The starting design is an antibody Fv that sits across the helices of its target, a CsbD family protein, and reaches both ends of the target chain.

Target sequence: MNWDKIEGNWKQMKGDVKTRWGKLTDDQLDVIDGKREKLAGQLQESYGIGREEAEQQIKEFEDSSR

Starting design: VH: QVQLVESGAEVKKPGSSVKVSCKASGGTFDSSRSSWVRQAPGRGLEWMGRFSAYSGFTNYAQNFPGRVTITADKSTSTVYMELRSLTSDDTAVYYCARYYSSDDEEVWGQGTMVTVSS VL: AIRMTQSPSTLSASVGDRVTITCRASQTVNFFLAWYQQKPGKAPKLLIYDADTLESGVPSRFSGSGSGTEFTLTISSLQPDDFATYYCQQTSISRPPTFGQGTRLEIK

Modelled complex:
């Protein structure tokens, strides 16, 4: 799965994103608006993790339907 | 290029357990995801569970409540599926499949026949 | 669990025909839908993932479409190598994957 499909279907994807990252709020998900860069930044802030770890988690999420 | 080799066929008695192995000839295990799918003779495919080597998470189908355990040995690129409390309804070919994200490649094992009979 | 229902269960067709197989989900699976081909005695082979994305090395006569609860696999011009059983599978991230019951495509 690539991020273009996730971004294009963000409204339907928010539930899966919130399930994977339970600390994210609905307001934060609306600000992210399907942008991969914004999700990575929010994960760093909400989980106290570095950029590399955030990117690795996002990549695993991208591939999780495979 | 990656090949998955499963352990050999087994004949089991009702009430026992079986553990099938799935070993890869290559690929990056830490960025892989392994699934187990079974198929009873003449029947369709049934997803059983998945292990992510990246996250360490497992997920199981709900129709095997408490009966399936999937484990892994990173040093040998091997994933195992154990099915407990066998009945004749568990007679099937058990396939492993693995997705390698770095190669964008899905590979399947040859299948392991498990026969449960008294 | 999300139930996947394929139709038809068996389809007879001739080489050169256009064939369509449908898959219906009991609840939305967004675009998370895969199609597999299986021949007797062999492991399944992935054809299509994410509803409409062709797996590398799969002939372009195969195509997928749909979203939500209704999906189709189309073979534009049936070849001898295409006689097999086809399965859809929902691959939702937050739900356990489930297969459809299969569609056997046989020579007319």
């Amino acid at each position: 799965m690539n991020w273009d499909k996730i971004e294009g279907n963000w409204k339907q994807m928010k539930g899966d994103v919130k399930t994977r990252w339970g600390k994210l709020t609905d307001d934060q998900l609306d600000v992210i608006d399907g942008k991969r860069e914004k999700l990575a930044g929010q994960l760093q802030e909400s989980y106290g993790i570095g950029r590399e770890e955030a990117e690795q988690q996002i990549k695993e999420f991208e591939d999780s339907s495979r | 290029q990656v090949q998955l080799v499963e352990s050999g066929a087994e004949v089991k008695k009702p009430g026992s357990s079986v553990k099938v192995s799935c070993k890869a000839s290559g690929g990056t295990f830490d960025s892989s995801r392994s699934s187990w799918v079974r198929q009873a003779p003449g029947r369709g495919l049934e997803w059983m569970g998945r292990f992510s080597a990246y996250s360490g998470f497992t997920n199981y189908a709900q129709n095997f409540p408490g009966r399936v355990t999937i484990t892994a040995d990173k040093s040998t690129s091997t994933v195992y599926m154990e099915l407990r409390s066998l009945t004749s309804d568990d007679t099937a070919v058990y396939y492993c499949a693995r997705y390698y994200s770095s190669d964008d490649e899905e590979v399947w094992g040859q299948g392991t026949m498990v026969t449960v009979s008294s | 669990a999300i139930r996947m229902t394929q139709s038809p269960s068996t389809l007879s067709a001739s080489v050169g025909d256009r064939v369509t197989i449908t898959c219906r989900a009991s609840q939305t699976v967004n675009f998370f839908l895969a199609w597999y081909q299986q021949k007797p005695g062999k492991a399944p082979k992935l054809l299509i993932y994410d509803a409409d994305t062709l797996e590398s090395g799969v002939p372009s006569r195969f195509s997928g479409s749909g979203s939500g609860t209704e999906f189709t696999l189309t073979i534009s011009s049936l070849q001898p190598d295409d006689f097999a059983t086809y399965y859809c599978q929902q691959t939702s991230i937050s739900r356990p994957p489930t297969f459809g019951q299969g569609t056997r495509l046989e020579i007319k």

Every structure and binding effect described here is a computed estimate, and none has been measured. Residues are numbered sequentially along each chain, without an antibody numbering scheme.

Light CDR1 lies against the target's N-terminal region, from M1 to M13, while light CDR3 reaches target M1, D16, F61, S64 and S65. Light CDR2 meets target K5 and R66. The heavy chain follows the target's C-terminal stretch, from Q56 to R66. Each round makes one swap in the best design so far, called the parent.

How would you describe the impact of light F32Y on binding? Negligible, most likely, so the parent stays. In the model, this CDR1 phenylalanine rests against target M1, M13 and S65. Tyrosine keeps M13 and S65 but leaves M1, while heavy R33 gains a hydrogen bond to the target R66 backbone. Either aromatic ring seems to serve.

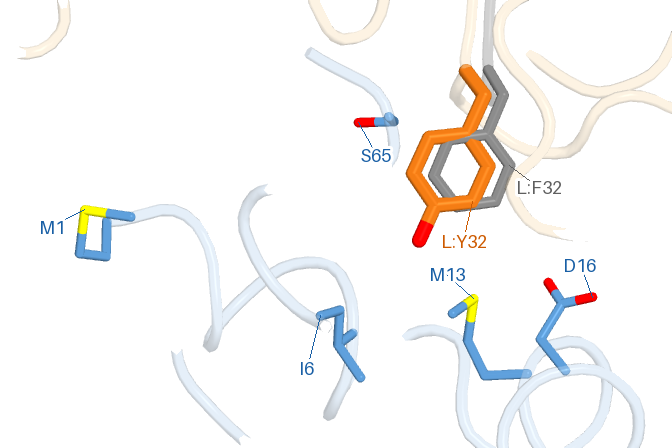
Light F32Y is shown with the old side chain in gray, the new one in orange, and target M1, I6, M13, D16 and S65 in blue. Each close-up shows one of several predicted models, with close polar atoms joined by dashes; the text goes by what most predictions agree on, which may be fewer bonds.

Is there any binding benefit from light D50G? None. It is a predicted liability and is dropped. Glycine keeps this CDR2 position's backbone hydrogen bond to target K5 but gives up the aspartate's packing against target M1 and K5. Light T53 also loses its hydrogen bond to that lysine. Removing the side chain may leave the loop looser and less well seated.

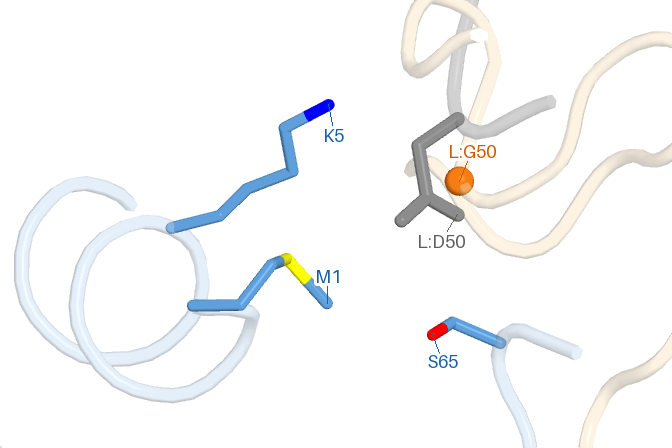
Light D50G is shown with target M1, K5 and S65.

How does heavy Y54D change binding? It erodes predicted binding, and the parent stands. The CDR2 tyrosine lies against target Q56 and E60 and hydrogen bonds to the backbone of Q56 and Q57. Aspartate loses all of this and puts a negative charge near target E60. Lost packing and repulsion probably both contribute.

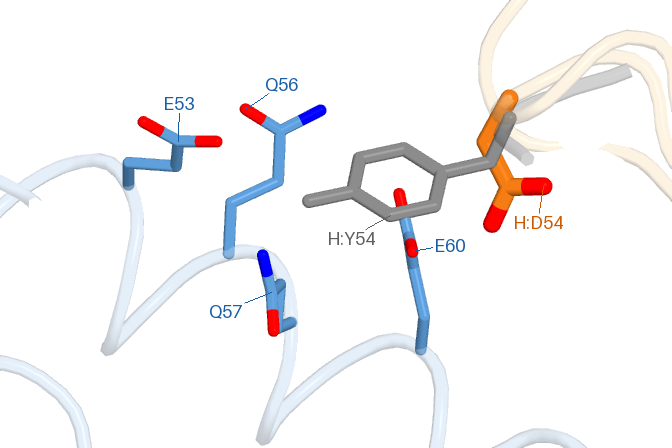
Heavy Y54D is shown with target E53, Q56, Q57 and E60.

How would heavy E106D change the interaction with the target? It likely wouldn't change it, and the swap is not kept. Both acids only graze target R66 from this CDR3 position, so shortening the side chain appears to cost little.

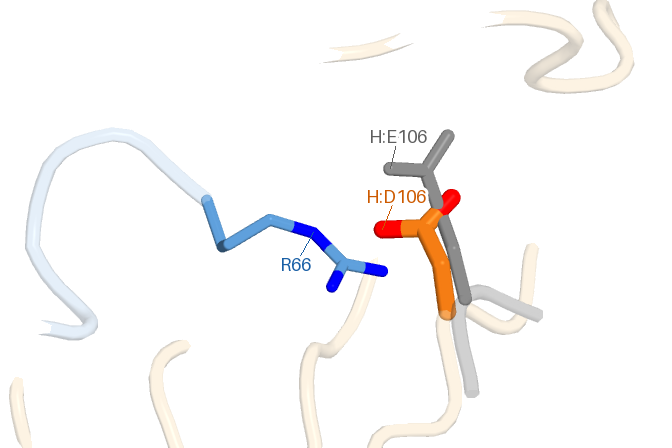
Heavy E106D is shown beside target R66.

Is the heavy S52G variant worth synthesizing for tighter binding? Probably not. Predicted binding looks unchanged, so serine stays. This CDR2 residue only brushes target E60, and glycine makes no lasting contact. Nearby, heavy S55 picks up a hydrogen bond to target E60, with no evident net gain.

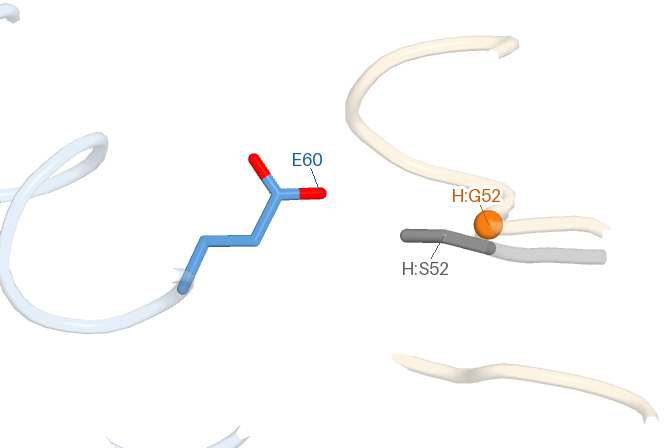
Heavy S52G is shown beside target E60.

What impact does light E55D have on binding? A negligible one is predicted, and the parent remains. The shorter acid loses the salt bridge from this CDR2 position to target R66, while heavy R33 gains a hydrogen bond to that residue's backbone. The bridge may be dispensable because heavy D104 also pairs with the same arginine.

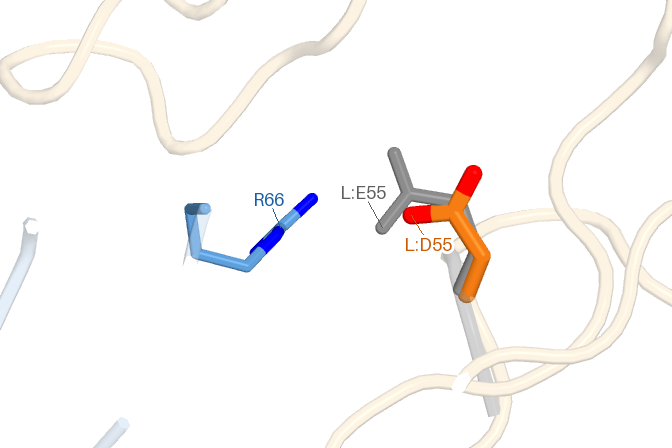
Light E55D is shown beside target R66.

Does light N30L bring any binding benefit? Yes, a predicted benefit, and this variant becomes the parent. The CDR1 asparagine touches target Q12, whereas leucine reaches both Q12 and M13. A nonpolar side chain suits methionine, which plausibly outweighs the packing lost between light D50 and target K5 and between light T91 and target S65.

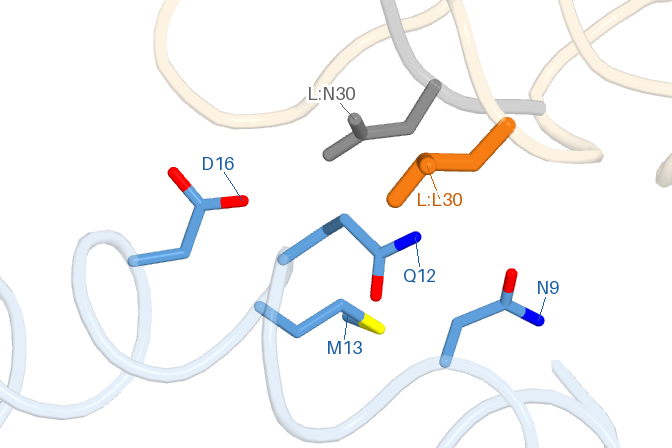
Light N30L is shown with target N9, Q12, M13 and D16.

Briefly, what does light I93L do to binding? It boosts predicted binding and is carried forward alongside light N30L. In the parent, this CDR3 isoleucine contacts target M1, D16, F61 and S65. Leucine keeps these and adds S64, although light S94 loses its hydrogen bond to target D16. The two side chains are the same size, so the gain probably comes from shape, with leucine branching farther from the backbone.

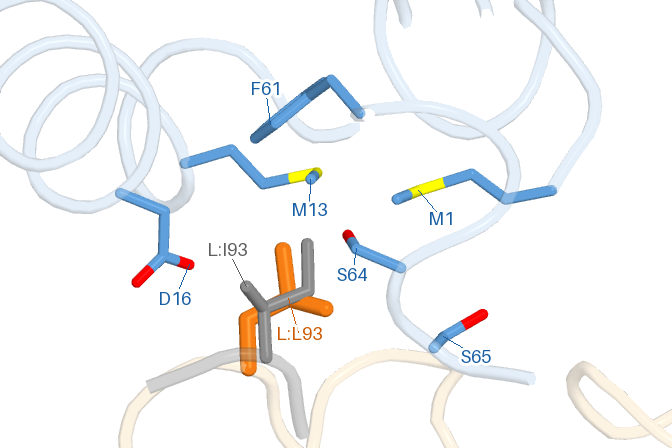
Light I93L is shown with target M1, M13, D16, F61, S64 and S65.

How would light L30A change the interaction? It would be expected to weaken it greatly, so leucine stays. Alanine still touches target Q12 but falls short of M13, and neighboring light F31 loses that methionine too. New hydrogen bonds from light T28 to target Q12 and from light S94 to target D16 do not compensate. Together with the asparagine result, this suggests that reaching M13 is what makes leucine useful.

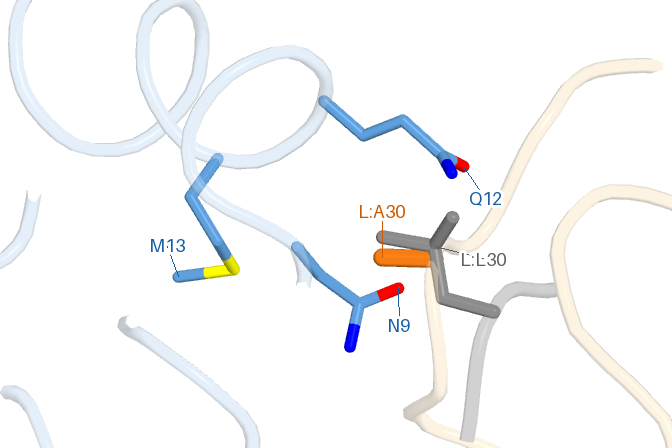
Light L30A is shown with target N9, Q12 and M13.

Is light L93S worth making if the goal is tighter binding? No, it is predicted to bind far worse and is set aside. Leucine spans target M1, D16, F61, S64 and S65, while serine retains only S64. A small polar side chain presumably leaves the nonpolar surface of target M1 and F61 poorly covered.

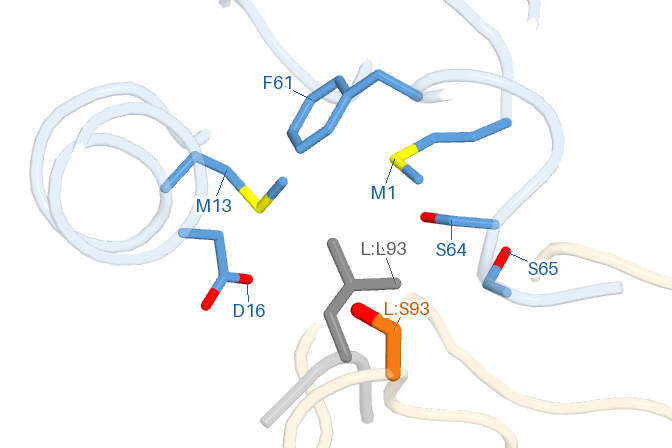
Light L93S is shown with target M1, M13, D16, F61, S64 and S65.

How would you describe the effect of light F31R on binding? Strongly negative, by prediction, and the parent is retained. The CDR1 phenylalanine nestles among target M1, K5, N9 and M13. With arginine, the complex cannot be placed reliably, so its contacts are unknown. A positive charge would plausibly sit badly between methionines and beside a lysine.

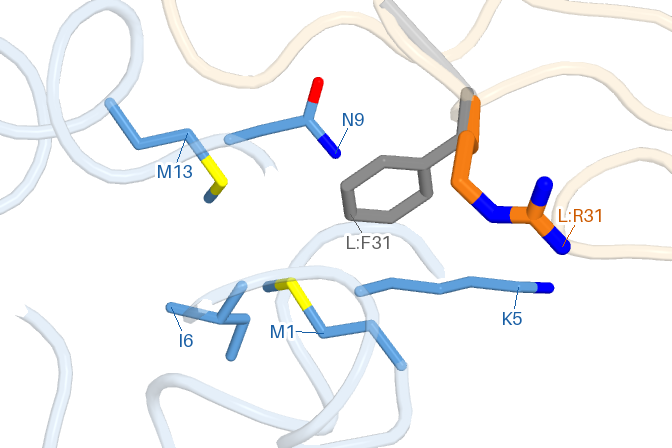
Light F31R is shown with the variant laid onto the parent's pose, among target M1, K5, I6, N9 and M13.

Is there any binding benefit from light F31Q? None. It is a large predicted liability and is discarded. Glutamine holds none of the ring's contacts, and target K5 loses its hydrogen bond with light D50 and its salt bridge with light D52. New hydrogen bonds elsewhere do not rescue it. Since glutamine is neutral, losing the nonpolar ring seems costly even without an added charge.

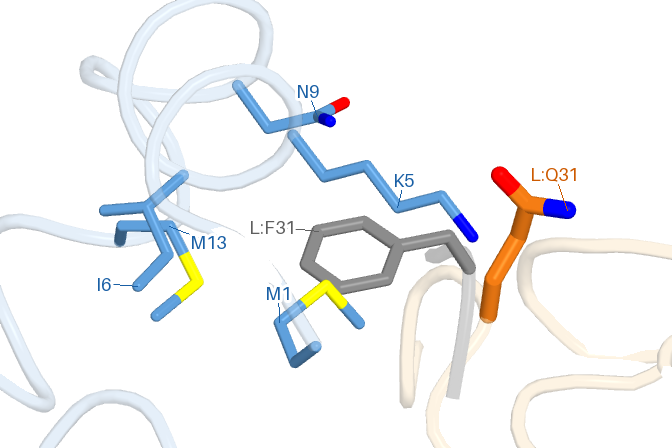
Light F31Q is shown with target M1, K5, I6, N9 and M13.

In short, how does heavy S101R change binding? It sharply erodes predicted binding, so serine stays. This CDR3 serine skims target K59 and D63, while arginine makes only glancing contact with target M1 and E62. Heavy Y99 also comes away from target D63. The bulkier residue may disturb the loop, but these modest contact changes do not explain so large a drop.

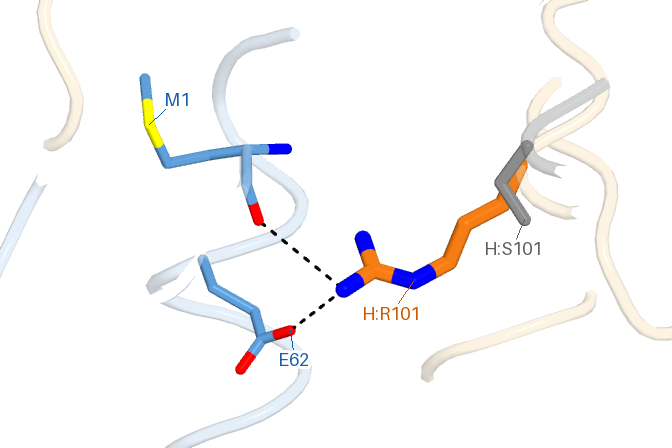
Heavy S101R is shown with the parent laid onto the new pose, near target M1 and E62.

How would light F31W alter the interaction? It would weaken it in the model, and phenylalanine is kept. Tryptophan retains target K5, N9 and M13 but trades M1 for I6. Light D50, D52 and T53 all lose their polar links to target K5. The larger ring may suit the nonpolar patch while unsettling the arrangement around that lysine.

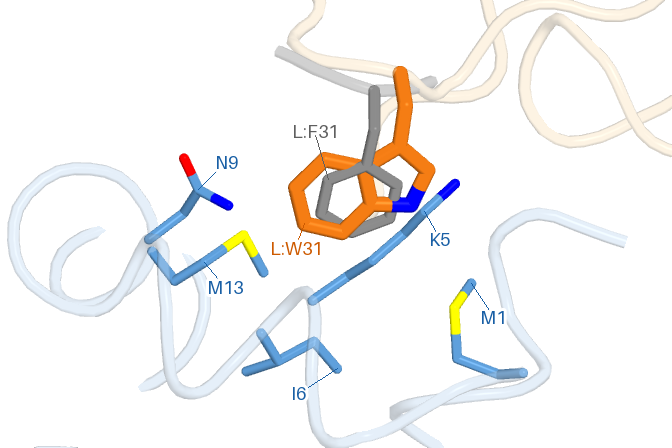
Light F31W is shown with target M1, K5, I6, N9 and M13.

Is the light P97R variant worth synthesizing for tighter binding? Yes, likely so. Predicted binding improves, and the swap is kept. This CDR3 proline has no persistent contact with the target, whereas arginine hydrogen bonds to the backbone of target S64 and S65. Heavy R50 also gains bonds to the backbone of target S64 and R66, while heavy R33 lets go of target D63. Arginine's reach and hydrogen bond donors probably suit the exposed carbonyls where the helix ends.

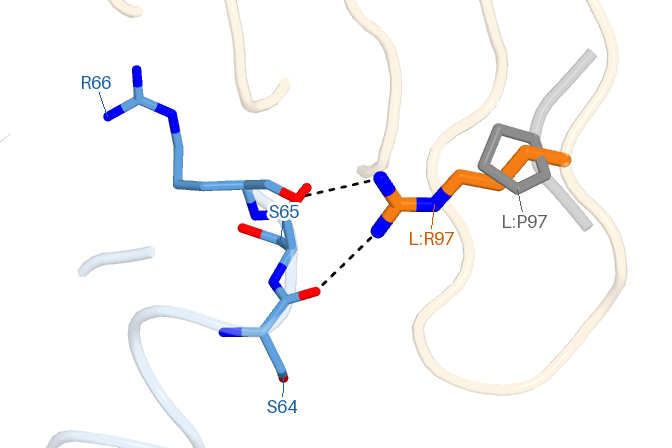
Light P97R is shown with target S64, S65 and R66.

The best design overall carries light N30L, I93L and P97R, with the heavy chain unchanged. It is predicted to bind far better than the starting design, and its interface is modelled with confidence.

Final design: VH: QVQLVESGAEVKKPGSSVKVSCKASGGTFDSSRSSWVRQAPGRGLEWMGRFSAYSGFTNYAQNFPGRVTITADKSTSTVYMELRSLTSDDTAVYYCARYYSSDDEEVWGQGTMVTVSS VL: AIRMTQSPSTLSASVGDRVTITCRASQTVLFFLAWYQQKPGKAPKLLIYDADTLESGVPSRFSGSGSGTEFTLTISSLQPDDFATYYCQQTSLSRPRTFGQGTRLEIK

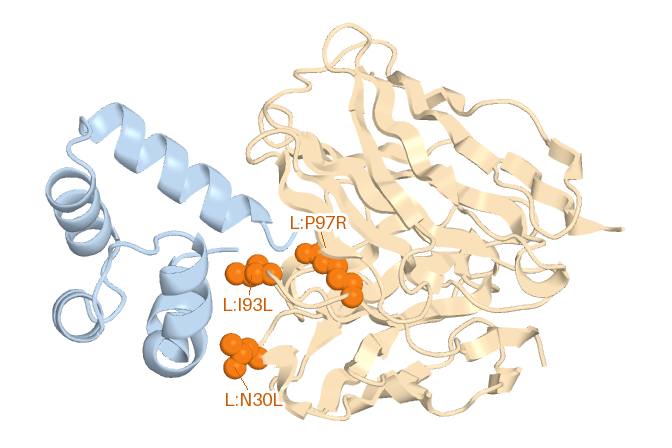
The whole final complex is shown with the target in pale blue, the binder in pale orange, and the side chains that differ from the start as orange spheres.

For this target, the predictions favor well-fitted nonpolar side chains over its M1, M13 and F61. That means leucine at light 30, phenylalanine at light 31 and leucine at light 93, with either phenylalanine or tyrosine at light 32. They also favor a long hydrogen bond donor, arginine at light 97, facing the target's C-terminal backbone. Around this core, they support keeping heavy Y54 against target E60 and light D50, D52 and T53 around target K5. Heavy D104 and light E55 pair with target R66, although the former is untested and the latter tolerates shortening.

The predictions argue against alanine at light 30, serine at light 93, and polar, charged or oversized replacements at light 31. They also disfavor glycine at light 50, aspartate at heavy 54 and arginine at heavy 101. Trimming side chains that hardly reach the target, as at heavy 52 and 106, is expected to change little.